Side-chain replacements in a helical minibinder against thioredoxin

The target was a bacterial thioredoxin with this sequence: MGNENSKTTQLSEANFREEVLQNPMPTLVEIGAEWCGGCEIMAPVLERLAVLFTDRVTFRKLDIDANEALAREYGVSELPFLLLFKNGRLVDHVVGVIPANELENRLKKMLEKPEFG

The starting binder had 93 residues: GVISASERRRLKRLVRKRFLKEHPPEFRSMVDWFREQVEEYEEAIEKSPDDDDVEAAIARFRAAREIYRENWRGFRDKMEEEFDYRIREAEAQ

This is the structural model for those sequences.
């Protein structure tokens, strides 16, 4: 059984530093929950964008019910809540459902931003 | 007695899961409607309408999103009332 290729698709307080803060790859983190209707709406959007941005953006999920303290640290007010990291630094966030074209544009801007502050 | 902070968080999660399962028609209708609004917006933008049509689509999406958020807040408030009731019940034991 092949299984280890997806061990980091779910984030937690235990692996967040290694998988996000110490990851040089630009990363989108969806904070969501099993009961979240907006998360259901965003699922196919995120799947499509993960394919489109293969090898350019890492897509990860964080379950708020299992990680309430971490979610509170980032000021989560509504689900889904999207965090965009570049070189381990939070550079953008999205509150709630966002249309696919707008999220794609945000990802493109993140990839094109200069390194300086 | 008084329950711990971790037990309060666990109970809140359980209430959220149960409440969604026990009230699916109203919640499902709200989510399905908003999904349709998102799809309609994306189709309008994809068809490459002129600038006025794009601005109208953006305004319609923003209005739909606000309706969804208000309904979600109402649903959340009902879940919080259920949570408060169950906390009082647990502390009375």
């Amino acid at each position: 059984m092949g299984n280890e290729n997806s061990k980091t698709t779910q984030l937690s307080e235990a692996n967040f530093r290694e998988e996000v803060l110490q990851n040089p790859m630009p990363t989108l983190v969806e904070i969501g929950a099993e009961w979240c209707g907006g998360c259901e709406i965003m699922a196919p959007v995120l799947e499509r964008l993960a394919v489109l941005f293969t090898d350019r953006v890492t897509f990860r999920k964080l379950d708020i019910d299992a990680n309430e303290a971490l979610a509170r640290e980032y000021g989560v007010s509504e689900l889904p809540f999207l965090l965009l990291f570049k070189n381990g630094r939070l550079v953008d966030h999205v509150v709630g459902v966002i249309p696919a074209n707008e999220l794609e544009n945000r990802l493109k801007k993140m990839l094109e931003k200069p390194e300086f502050g | 007695g008084v329950i711990s902070a971790s037990e309060r968080r666990r109970l809140k999660r359980l209430v959220r899961k149960r409440f969604l399962k026990e009230h699916p028609p109203e919640f499902r209708s709200m989510v399905d409607w908003f999904r349709e609004q998102v799809e309609e917006y994306e189709e309008a933008i994809e068809k490459s309408p002129d600038d006025d049509d794009v601005e109208a689509a953006i305004a319609r999406f923003r209005a739909a999103r606000e309706i969804y958020r208000e309904n979600w807040r109402g649903f959340r408030d009902k879940m919080e009332e259920e949570f408060d009731y169950r906390i009082r019940e647990a502390e009375a034991q």

The site centered on the target's W35, C36, G37 and G38, where a loop runs into a helix. It included an apolar patch formed by I41, V97 and P99, and the acidic residues E34, E40, D65, E68, E78 and E102. Three binder helices lay across this surface. Nothing described here was made or tested, so all structures and binding effects are predictions. Each variant was built from the incumbent, the best design up to that point, and compared with it.

The first variant combined V31→K and R35→I on helix 2. V31 had rested against the target's G37 and I41, while R35 had touched I41 and formed a salt bridge with target E40. The pair was expected to weaken the complex greatly, and the starting design remained the incumbent. The variant could not be placed reliably on the target. Forcing a charge against an apolar surface while removing a salt bridge might explain this.

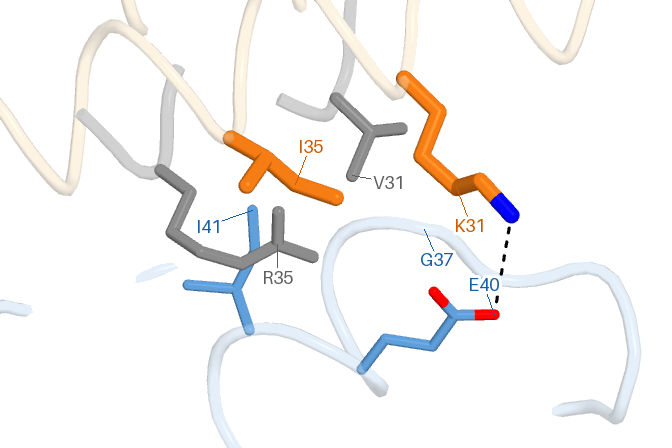
V31→K and R35→I beside target G37, E40 and I41, with old side chains in gray, new ones in orange and target residues in blue. These views use one predicted model apiece and draw its polar contacts as dashes; some don't hold up in repeat predictions, and the text doesn't count them.

On helix 3, Y68→F was paired with W72→Q. Y68 had made a hydrogen bond to the backbone of target G38, and W72 had lain against target W35. All told, this variant was predicted to bind more strongly, and it became the incumbent. F68 packed against the target's G37, G38 and I41, and Q72 hydrogen-bonded to the G37 backbone. The binder's R76 now met target W35, and its L20 reached target E34. Glycines leave backbone exposed, which plausibly suited both a flat apolar ring and a slim polar amide, although neither replacement was tried alone.

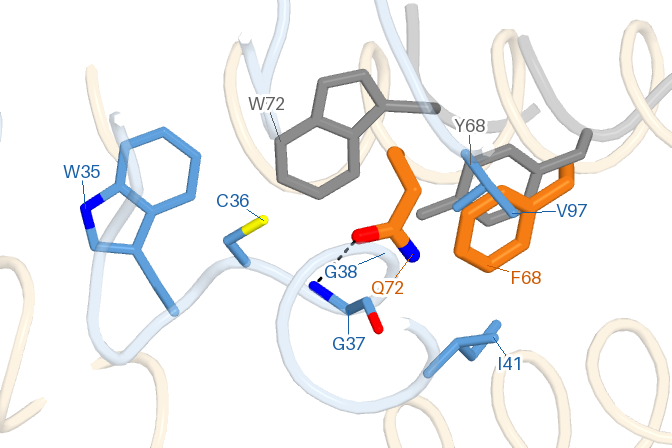
Y68→F and W72→Q with target W35, C36, G37, G38, I41 and V97.

F27→K and R35→L came next. F27 had covered the target's W35 and G37, and R35 had paired with target E40. The prediction placed the variant far below the incumbent. K27 only grazed the target's E34 and G37, while L35 kept the contact with I41 but could form no salt bridge. Binder K12 gained a contact with target E68, evidently too little to offset the loss of an aromatic face and a charge pair.

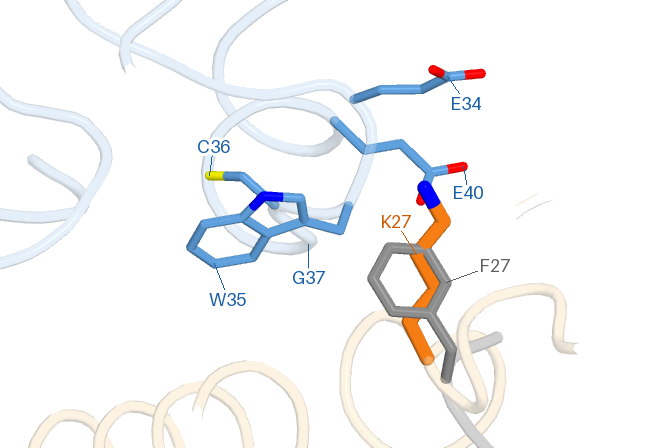
F27→K near target E34, W35, G37 and E40.

R35→L was also combined with A5→K, at a helix 1 position that made no lasting contact with the target. Here the modelled binding was much worse. K5 stayed clear of the target, and L35 scarcely reached target I41. The binder's F27 and V31 lost target G37, and its E42 stopped packing against target P99, although its R73 gained a salt bridge with target E78. Since position 5 lay outside the interface, the likelier cause was the loss of R35, which may have steadied helix 2 through target E40.

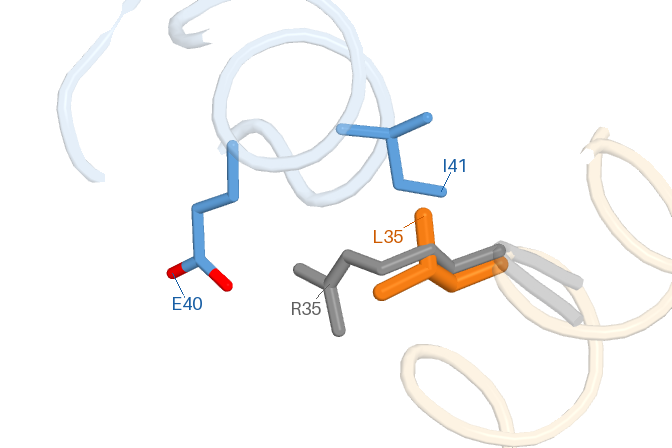
R35→L beside target E40 and I41.

Another variant carried V31→L and R65→E. V31 had sat against the target's G37 and I41, and R65, on helix 3, had only brushed target V97. These replacements were expected to weaken the complex. L31 kept both contacts and added target E40, and E65 still brushed V97. Binder R73 paired with target E78, but L20 lost target E34. The contacts did not settle the cause: leucine may have been too bulky, or a new negative charge may have been unwelcome near an acidic site.

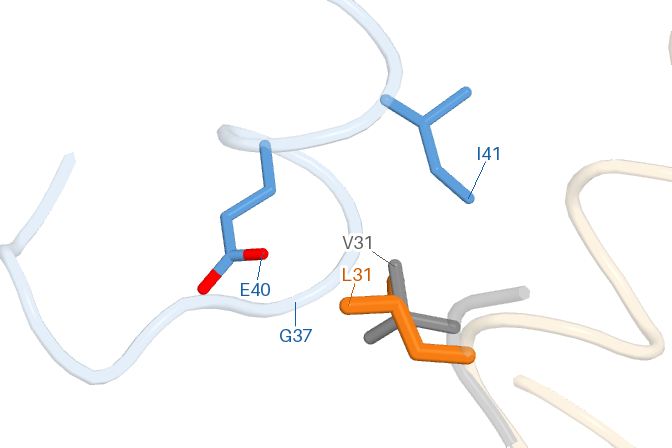
V31→L with target G37, E40 and I41.

R65→N was then tried with R76→H, which altered a side chain resting on target W35. Overall, the variant was predicted to bind about as well as the incumbent, which was retained. N65 made no persistent contact, and H76 still lay against W35. The binder's R16 and L20 lost their packing against the target's D65 and E34, respectively. Neither replaced arginine seemed essential, perhaps because position 65 was peripheral and a histidine ring could also cover tryptophan.

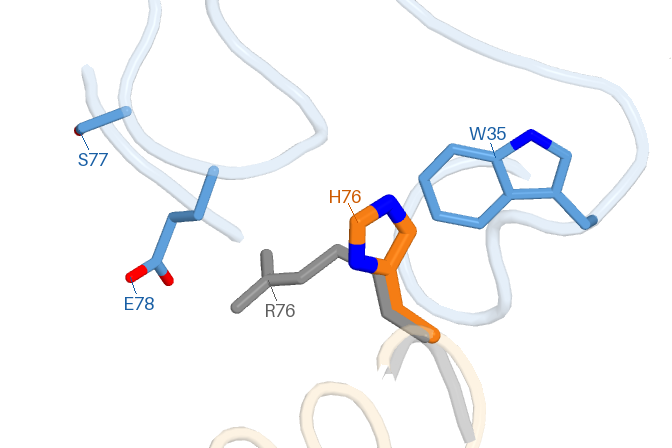
R76→H near target W35, S77 and E78.

The next replacements were R16→L and R35→Y. R16, on helix 1, had packed against the target's W35 and D65 and formed a salt bridge with the latter, while R35 had bridged to target E40. The calculation put this variant below the incumbent. L16 retained only target W35, and Y35 only target I41. Each thus preserved an apolar contact but gave up a charge pair, the probable source of the decline.

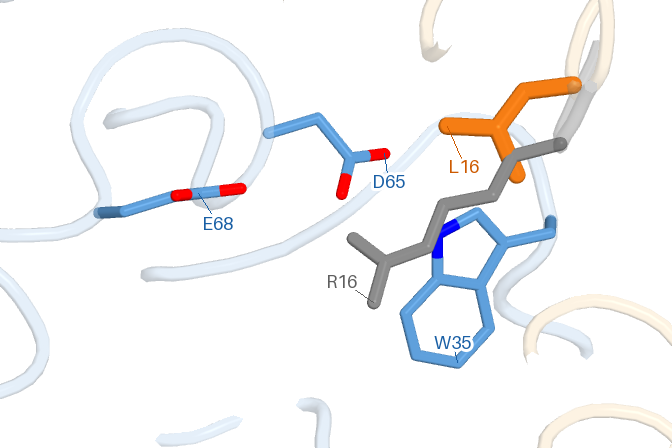
R16→L with target W35, D65 and E68.

The same arginine was changed in a variant with R16→M and F34→M. The binder's F34, on helix 2, had spanned the target's I41 and V97. Predicted binding was about the same, and the incumbent stood. M16 lay against the target's E34 and W35, while M34 kept only I41, and binder L20 lost target E34. However, binder K12 formed a salt bridge with target D65, and R9 reached target A66. A neighboring lysine may therefore have taken over the electrostatic role of R16.

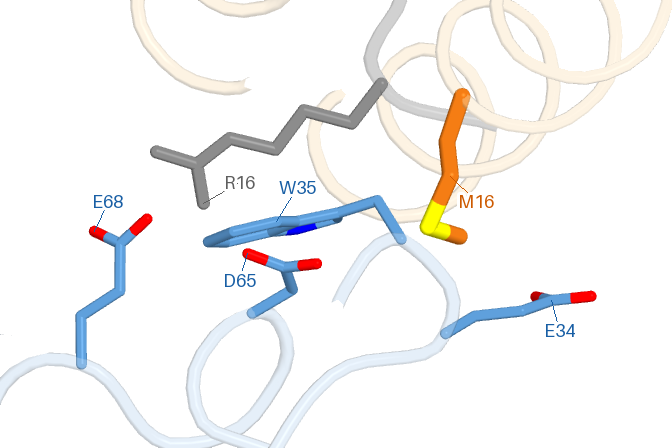
R16→M among target E34, W35, D65 and E68.

V31→S and Y41→E changed two residues on helix 2, the first of which had touched the target's G37 and I41 and the second target P99. The pair was expected to weaken the complex severely. No dependable binding arrangement emerged. Serine offers little apolar surface, and glutamate would put a negative charge near target P99 and E102, so either could have been responsible.

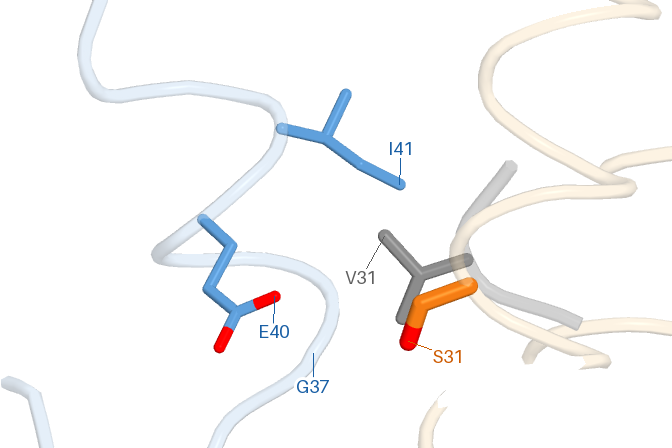
V31→S beside target G37, E40 and I41.

On helix 1, R13→L was combined with L20→A. R13 had made only glancing contact with target A66, and L20 had packed against the target's E34 and W35. Taken together, the changes were predicted to give stronger binding, and this variant became the incumbent. L13 settled against target D65, and A20 kept both of the old contacts despite its smaller size. Shorter side chains may have let the helix fit more snugly, but their separate contributions were unknown.

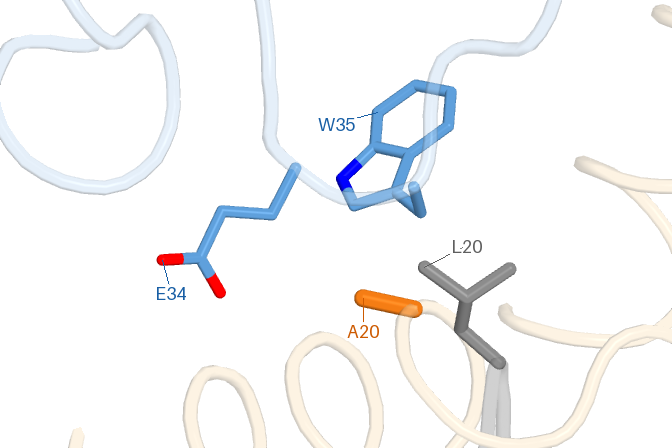
L20→A with target E34 and W35.

The following variant joined I58→R with R76→H on helix 3. I58 had no regular contact with the target, whereas R76 had rested on target W35. The prediction placed it about level with the incumbent, so neither replacement was kept. R58 remained away from the target, and H76 again covered W35. This supported the inference that histidine could stand in for arginine against the tryptophan.

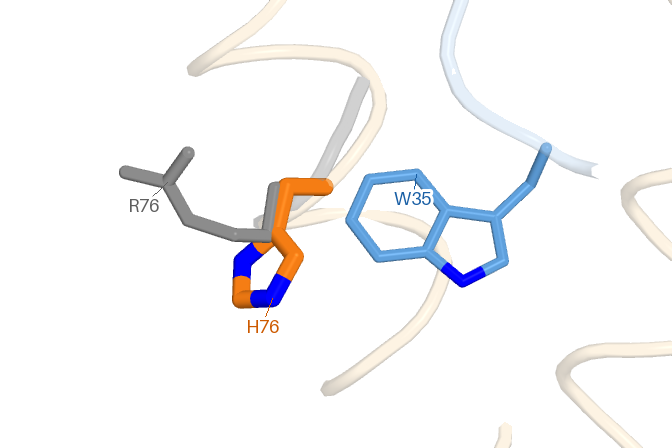
R76→H beside target W35.

F68→I was paired with R76→K. In the incumbent, F68 had packed against the target's G38 and I41, and R76 against target W35. Modelled binding was far worse in this case, and the position of the binder on the target was uncertain. Both replacements removed a planar group, a phenyl ring in one place and a guanidinium in the other. Flat groups may have fitted these surfaces better than a branched or flexible chain.

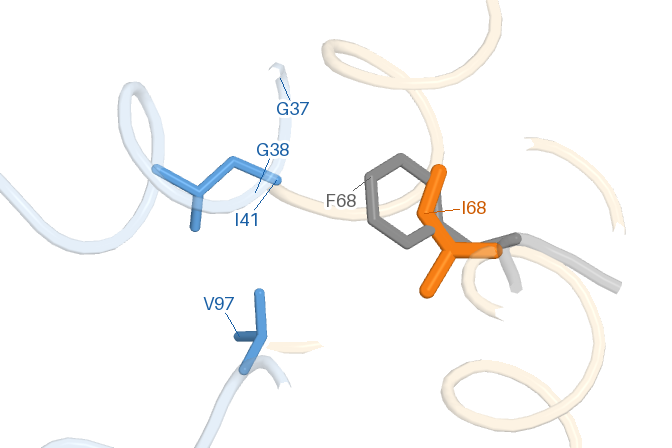
F68→I with target G37, G38, I41 and V97.

R35→H and E42→F both lay on helix 2. R35 had paired with target E40, while E42 had touched the target's P99 and A100 and hydrogen-bonded to the A100 backbone. The combination was expected to leave the complex much weaker. H35 touched target I41 without a salt bridge, F42 merely skimmed target N101, and binder R16 lost its packing against target D65. Phenylalanine cannot replace a carboxylate as a partner for a backbone amide, so the helix probably lost two polar anchors at once.

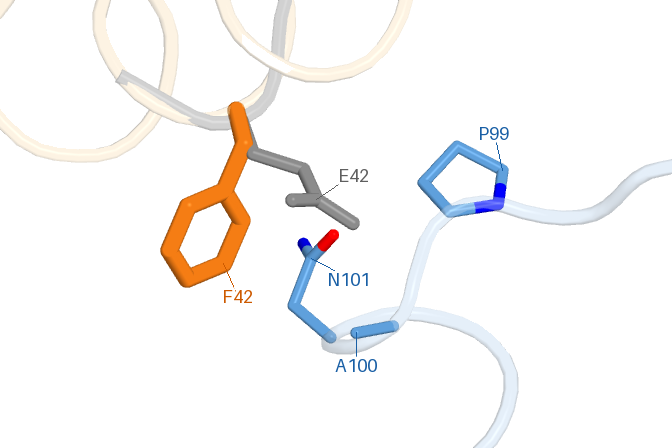
E42→F near target P99, A100 and N101.

K17→R and F68→L each preserved the general character of the side chain. K17 had formed a salt bridge with target E34, and F68 had covered the target's G38 and I41. On balance, the variant was predicted to bind far more weakly. R17 hardly reached target E34, and L68 made only faint contact with the target's G38 and V97. Other contacts shifted too: binder R16 left target W35 and paired with target E68, while H23 moved against W35. As with isoleucine, an aliphatic residue at position 68 may have been a poor substitute for the ring, though the lost salt bridge could also have mattered.

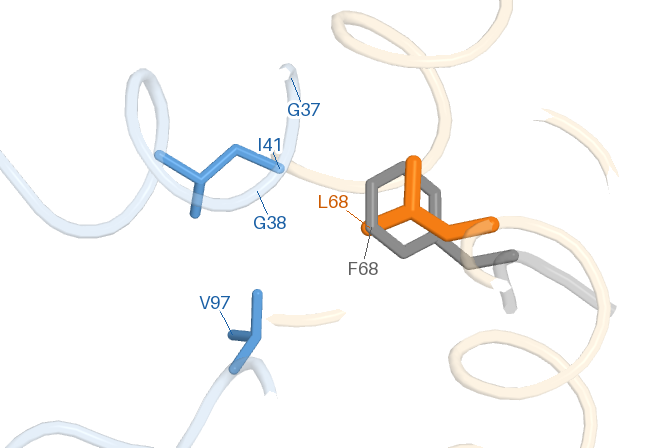
F68→L with target G37, G38, I41 and V97.

R28→L was combined with Y41→M on helix 2. R28 had made a salt bridge with target E40, and Y41 had packed against the target's P99 and E102 while hydrogen-bonding to E102. The computed result fell below the incumbent. L28 had no stable contact, M41 kept only target P99, and binder E42 no longer packed against that proline. Apolar replacements had left two target carboxylates with less polar support, which was the likely cost.

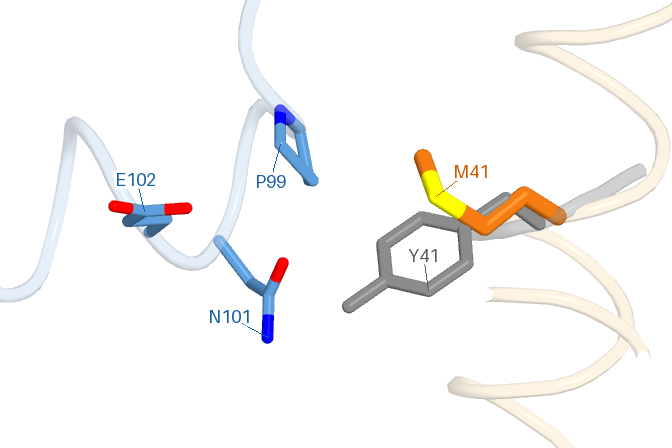
Y41→M beside target P99, N101 and E102.

On helix 1, L13→F and F19→V exchanged residues that had, respectively, packed against target D65 and lightly touched target W35. This variant was modelled as the poorer binder. Neither new side chain held a contact, and binder A20 lost target E34. Phenylalanine may have been too large to sit where leucine had, and valine too short to reach the tryptophan.

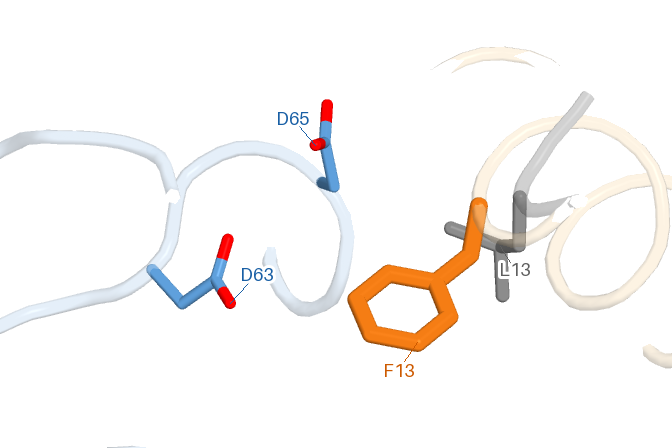
L13→F near target D63 and D65.

V38→A on helix 2 and F61→S on helix 3 shortened two side chains that had both pressed against target P99. They were expected to weaken the complex considerably. A38 lost contact, and S61 scarcely touched the proline. The binder's Y41 and E42 also lost their hydrogen bonds to target E102 and the A100 backbone, despite new contacts from binder R65 to target V97 and from R73 to target E78. The packing around P99 apparently helped to hold those polar groups in place.

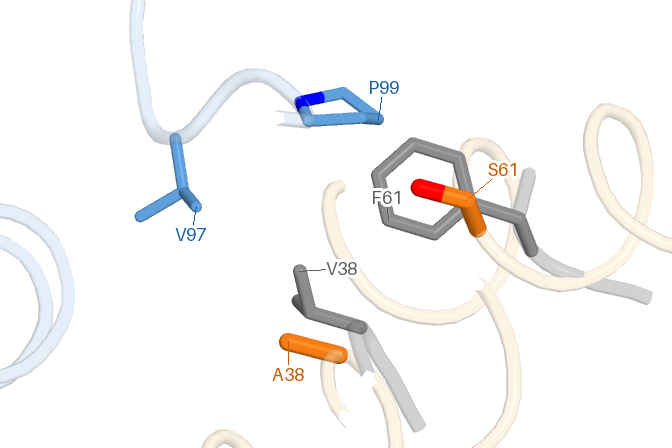
V38→A and F61→S with target V97 and P99.

The best design therefore carried R13→L, L20→A, Y68→F and W72→Q. It was predicted to bind far better than the starting design, with a confidently modelled interface.

Its sequence was: GVISASERRRLKLLVRKRFAKEHPPEFRSMVDWFREQVEEYEEAIEKSPDDDDVEAAIARFRAAREIFRENQRGFRDKMEEEFDYRIREAEAQ

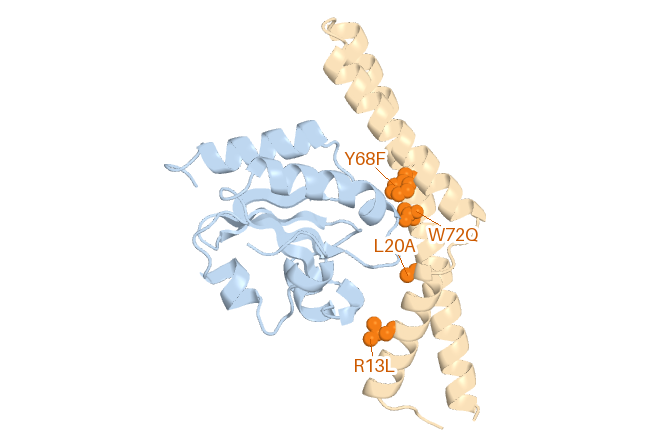
The final complex, with the target in pale blue, the binder in pale orange and the side chains that differ from the start as orange spheres.

Because replacements came in pairs, the preferences of single positions remained inferences. The predictions favored close apolar packing on the target's G37, G38, I41 and V97, supplied by binder V31, F34 and F68, with Q72 hydrogen-bonding to the G37 backbone. They favored enclosing target P99 with binder V38, Y41, E42 and F61. Target W35 was covered by several binder residues, including R16, A20, F75, R76 and M79, and methionine at 16 and histidine at 76 were tolerated. Beside target D65, leucine appeared to suit binder position 13.

Around this core, the predictions favored basic side chains facing the target's acids: binder R35 and R28 at E40, K17 at E34, R16 at D65, K12 at E68 and R69 at E78. They also favored keeping the hydrogen bonds from binder Y41 to target E102 and from binder E42 to the target's A100 backbone. Every variant that gave up R35, V31, Y41 or F68 fared worse. The changes to avoid, on these predictions, were trading polar anchors for apolar groups without another partner for the target residue, putting charged or small polar groups on the apolar patch, and thinning the packing around target P99.